User: The target is a helix-turn-helix transcriptional regulator from Oceanospirillales: MANLSYKAFRKKALEREDVQAAMEEKAEFFALRRELIRMRQEAGMTQEDIAQAIGTQKTSICRLESANSKTLPSLGMLKKYAEATGHKLNITSSPV

The starting nanobody, numbered sequentially along its chain, is: EVQLVESGGGVVQPGGSLRLSCAASGFTISDNPMYWYRQAAGIERELIASILISGSRNYVDSVKGRFTISRDNSENTMYLQMNSLRAEDTGLYYCATADRRDGRVTRVWGQGTLVTVSS

All structures and changes in binding here are predictions, not measurements.

Evaluate Y35N in the binder's CDR1: better binder, worse binder, or equivalent?

Advisor: Equivalent, as predicted, so the starting design remains the baseline. Y35 rests against target M45 and hydrogen-bonds to the backbone of target A84. The shorter asparagine only grazes target A53, and binder S54 loses a hydrogen bond to target E83. The contacts don't explain why these losses are tolerated.

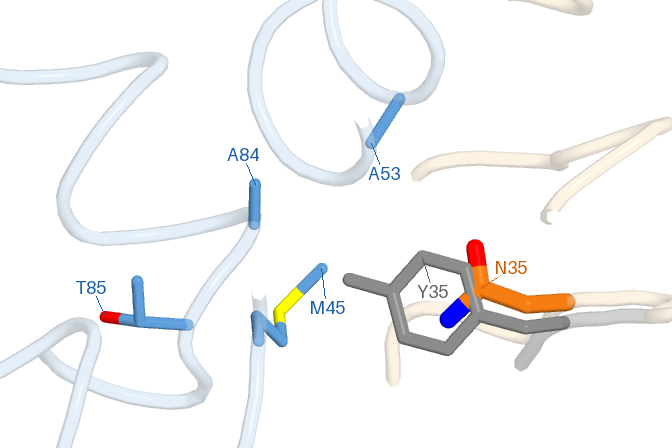
Y35N near target M45, A53, A84 and T85, with the old side chain gray, the new one orange and target residues blue. Here and below, any dashes link polar atoms that lie close in one sampled model; some don't hold up in repeat predictions, and the text doesn't count them.

User: Does R107P, in CDR3, make a better or a worse binder?

Advisor: Neither; predicted binding stays comparable, and the baseline stands. R107 hydrogen-bonds to the backbone of target A43 and leans on M45. The mutant docks differently, with proline against target A22 and M23, so the tie doesn't show that proline suits the original site.

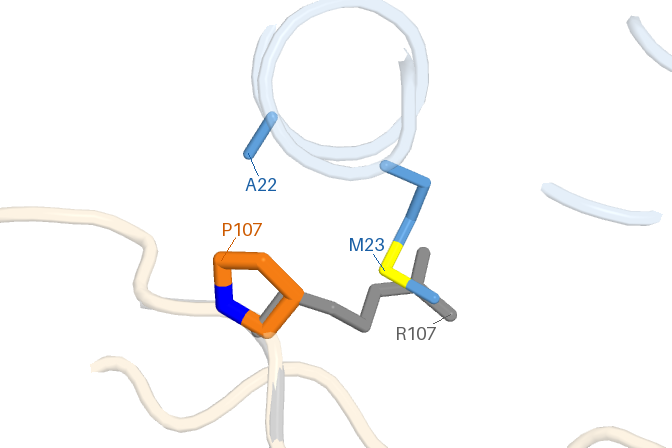
R107P with target A22 and M23, the old binder superposed on the new pose.

User: Does R107W reduce how well the binder holds onto the target?

Advisor: Yes, the predicted hold is reduced. Arginine reaches target A43 and M45, whereas the mutant cannot be placed reliably. A bulky, rigid ring may fit poorly where a flexible chain lies, though no dependable structure supports that.

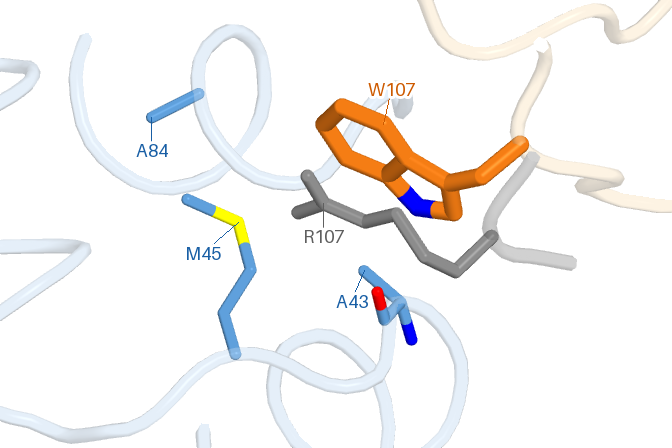
R107W with target A43, M45 and A84.

User: If R100I and V105K both go into CDR3, is the complex more or less stable?

Advisor: About equally stable in the predictions, so neither is kept. R100 only brushes target G86, and isoleucine finds no consistent partner. V105 sits against target E42, A43 and H87, with a backbone hydrogen bond to E42; lysine retains just the packing against E42. Binder P33 gains contact with target A84, which may offset the losses.

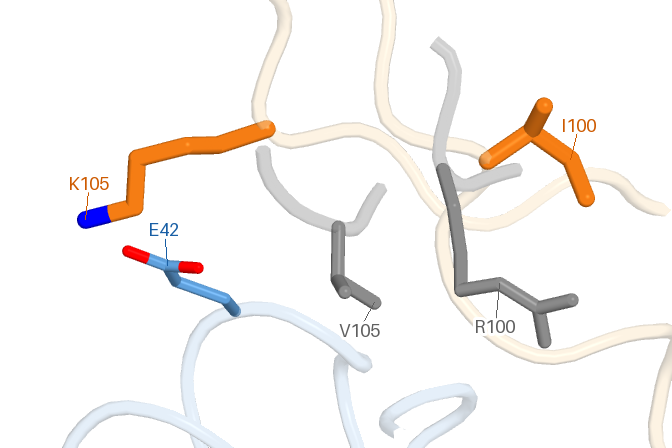
V105K and R100I with target E42, the old binder superposed on the new pose.

User: Does N58V, in CDR2, favour binding or disfavour it?

Advisor: It is predicted to disfavour it. N58 lies along target A53, I54 and G55, where a helix gives way to a loop, and hydrogen-bonds to the A53 backbone. Valine still meets A53 and I54, but its side chain cannot hydrogen-bond, which probably contributes to the decline.

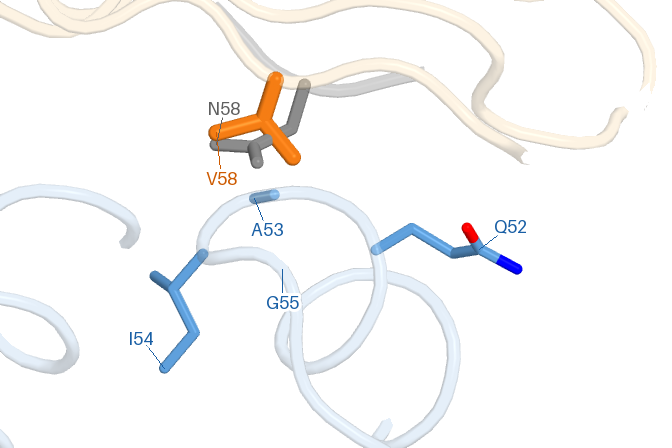
N58V with target Q52, A53, I54 and G55.

User: Evaluate R100P with R107A: better, worse, or equivalent?

Advisor: A far worse binder, by prediction. In the baseline, R100 skims target G86 and R107 engages target A43 and M45; the mutant has no trustworthy placement. Proline may distort CDR3 while alanine removes a side-chain hydrogen bond, but their effects can't be separated.

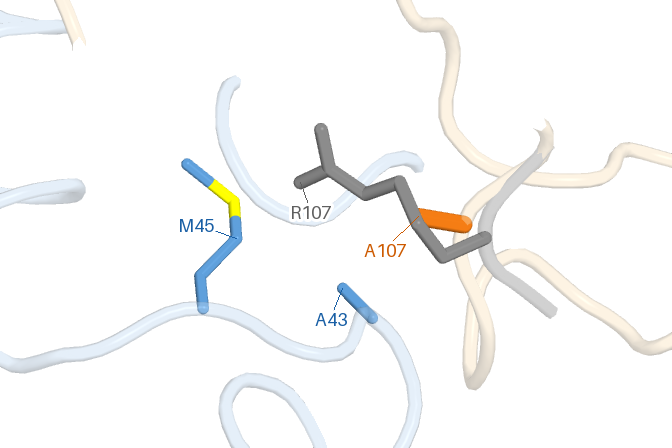
R107A with target A43 and M45, the mutant superposed on the baseline pose.

User: Does S50R, in CDR2, turn this into a better or a worse binder?

Advisor: A far worse one, the predictions say. The small serine fits against target A53 and hydrogen-bonds to its backbone. With arginine, no convincing complex emerges, plausibly because there is too little room so close to the target's helix.

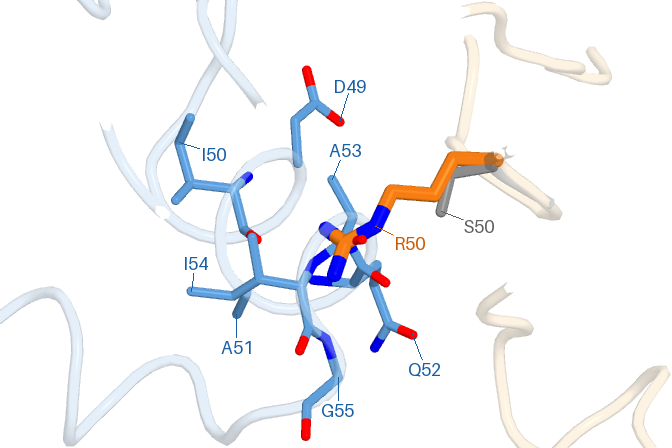
S50R with target D49 through G55, the mutant superposed on the baseline pose.

User: Does T106R, in CDR3, weaken the hold on the target?

Advisor: No, the modelled hold becomes firmer, and this mutant becomes the baseline. Threonine and arginine both make only glancing contact with target E42. What changes is that nearby binder R104 gains a salt bridge to E42, so the benefit may be indirect, through loop shape or added positive charge near that glutamate.

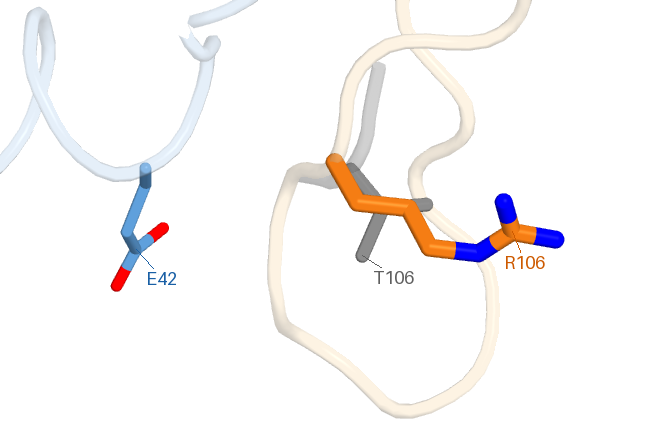
T106R with target E42.

User: With V105D added, is the complex more or less stable?

Advisor: Less stable, as computed. Valine's backbone hydrogen bond to target E42 and its packing against E42, A43 and H87 shrink to a faint touch on E42, although binder A98 gains contact with target T85. Since lysine here is tolerated alongside R100I, repulsion between aspartate and E42 may matter more than lost packing.

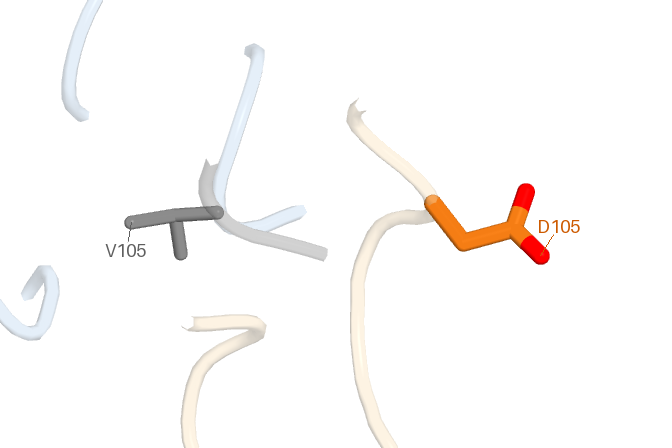
V105D, the old binder superposed on the new pose, with no target residue near enough to draw.

User: Does S54R, in CDR2, favour or disfavour binding?

Advisor: It strongly disfavours predicted binding. In this baseline, serine hardly meets target E83, while arginine makes both a backbone hydrogen bond and a salt bridge to it. Elsewhere, binder V60 loses contact with target Q52. These contacts don't account for so large a drop, and a new salt bridge evidently guarantees nothing.

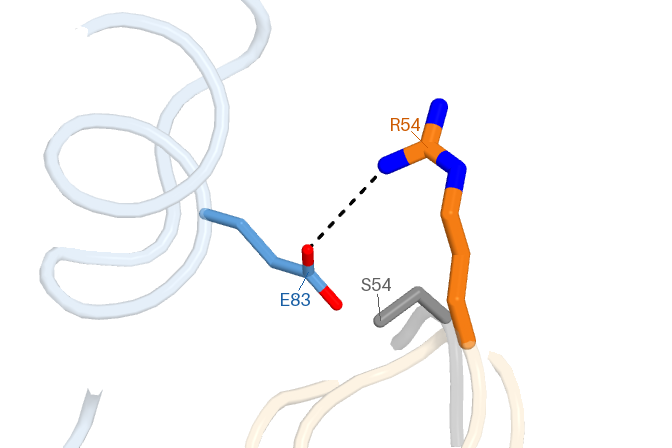
S54R with target E83.

User: Evaluate A98V, in CDR3: better, worse, or equivalent?

Advisor: A better binder in the predictions, so it joins T106R in the baseline. Alanine scarcely reaches target T85 and G86, whereas valine settles against target A43. Its two extra methyl groups probably fill a small gap with nonpolar contact.

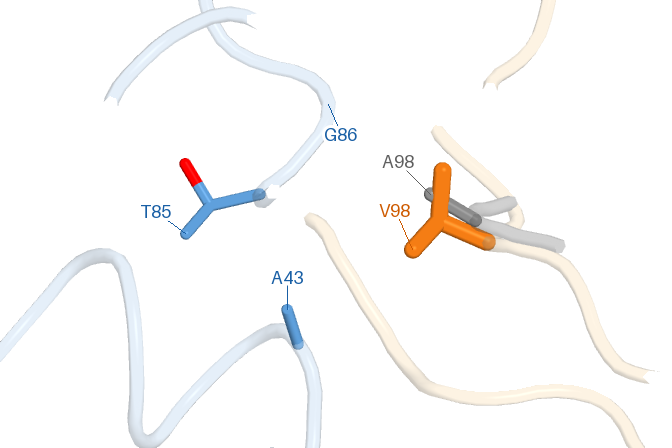
A98V with target A43, T85 and G86.

User: Do I53K and S54H together in CDR2 make a better or a worse binder?

Advisor: A far worse binder is predicted. In the current baseline, both residues hydrogen-bond to target E83 through their backbones, with I53 adding packing and S54 a side-chain hydrogen bond. The mutant's position on the target is uncertain. Crowding at binder position 54 would agree with S54R, but lysine may share the blame.

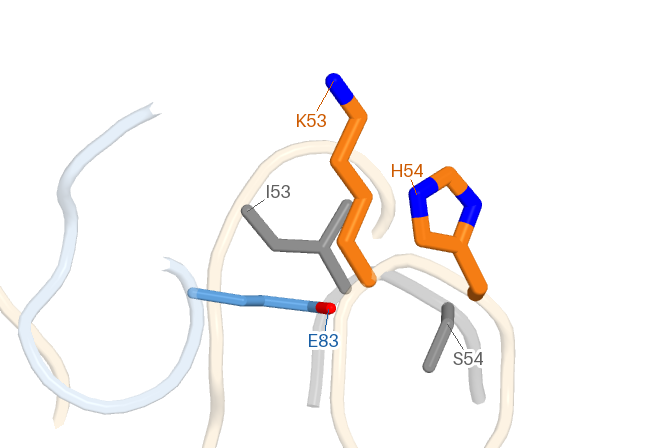
I53K and S54H with target E83.

User: Does N58A with R100P reduce the binder's hold?

Advisor: Yes, the expected hold is reduced. Alanine gives up asparagine's hydrogen bond to the target A53 backbone and only skims target Q52, A53 and G55. Proline loses R100's light touch on target G86, while binder L47 gains contact with target A53. The missing hydrogen bond echoes N58V, though proline's share is unknown.

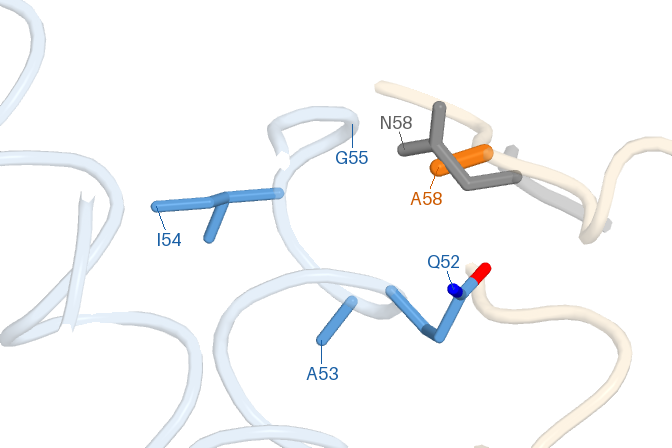
N58A with target Q52, A53, I54 and G55.

User: If S50Q and S54R go in, is the complex more or less stable?

Advisor: Far less stable, as modelled. Binder S50 hydrogen-bonds to the target A53 backbone and S54 to target E83; with both enlarged, no reliable arrangement is found. S54R is already very damaging alone, so this says little about glutamine itself.

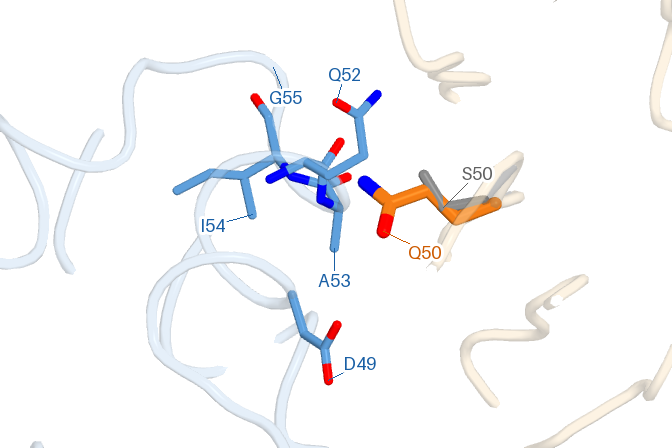
S50Q with target D49, Q52, A53, I54 and G55, the mutant superposed on the baseline pose.

User: Do I53T and S56D, both in CDR2, favour binding or disfavour it?

Advisor: They are predicted to favour it, and both enter the baseline. Threonine keeps the backbone hydrogen bond to target E83 and trades isoleucine's packing for a hydroxyl hydrogen bond to that glutamate. S56 has no regular partner, while aspartate just reaches target K80, perhaps adding weak charge attraction. Neither substitution can be credited alone.

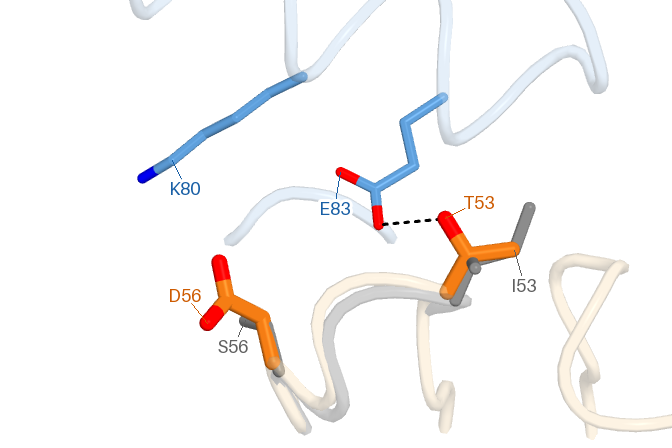
I53T and S56D with target K80 and E83.

User: Evaluate R107K: better, worse, or equivalent?

Advisor: Equivalent by prediction, so arginine stays. Its hydrogen bond to the target A43 backbone gives way to lysine resting against A43. The salt bridge from binder R104 to target E42, absent in the current baseline, reappears and may compensate.

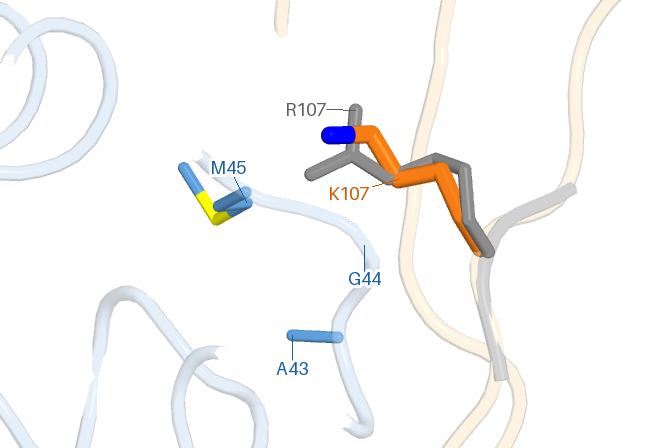
R107K with target A43, G44 and M45.

User: Which design comes out best overall?

Advisor: The one carrying I53T, S56D, A98V and T106R: EVQLVESGGGVVQPGGSLRLSCAASGFTISDNPMYWYRQAAGIERELIASILTSGDRNYVDSVKGRFTISRDNSENTMYLQMNSLRAEDTGLYYCATVDRRDGRVRRVWGQGTLVTVSS

It is predicted to bind far better than the starting design, with moderate confidence in the modelled interface.

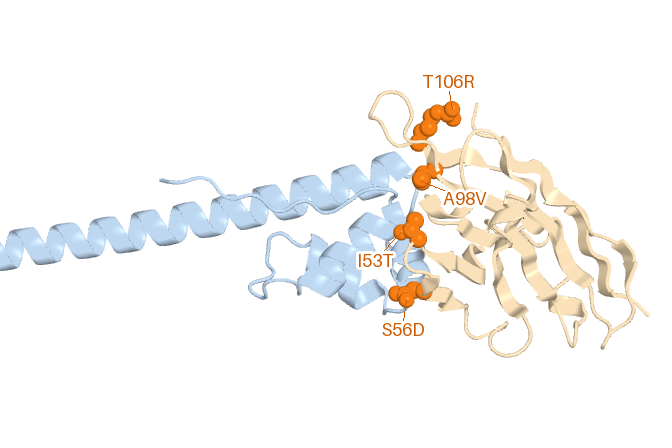
The final complex, target pale blue and binder pale orange, with side chains that differ from the start as orange spheres.

User: What does this target want from a binder?

Advisor: The predictions favour compact polar side chains in CDR2. Binder S50 and N58 hydrogen-bond to the backbone of target A53, while binder T53 and S54 hold target E83 through both backbone and hydroxyl groups. Binder D56, near target K80, is favoured in combination with T53.

In CDR3, they favour a modest nonpolar residue at 98 and arginine at 106, near target E42. Binder V105 lies against target E42, A43 and H87, and binder R100 and R107 hydrogen-bond to the target backbone at G86 and A43, respectively. Lysine does about as well at 107.

Elsewhere, binder Y37 and L47 meet target D49, binder P33 covers target A84 and G86, and the backbone of binder Y59 hydrogen-bonds to target Q52, though no mutant tests these positions. Binder Y35 contacts target M45, A53 and A84, yet asparagine is tolerated there in the starting design.

The predictions argue most strongly against arginine at binder positions 50 or 54, and against the pairs I53K with S54H and R100P with R107A. They also disfavour aspartate at 105, tryptophan at 107, and giving up the side-chain hydrogen bond at 58.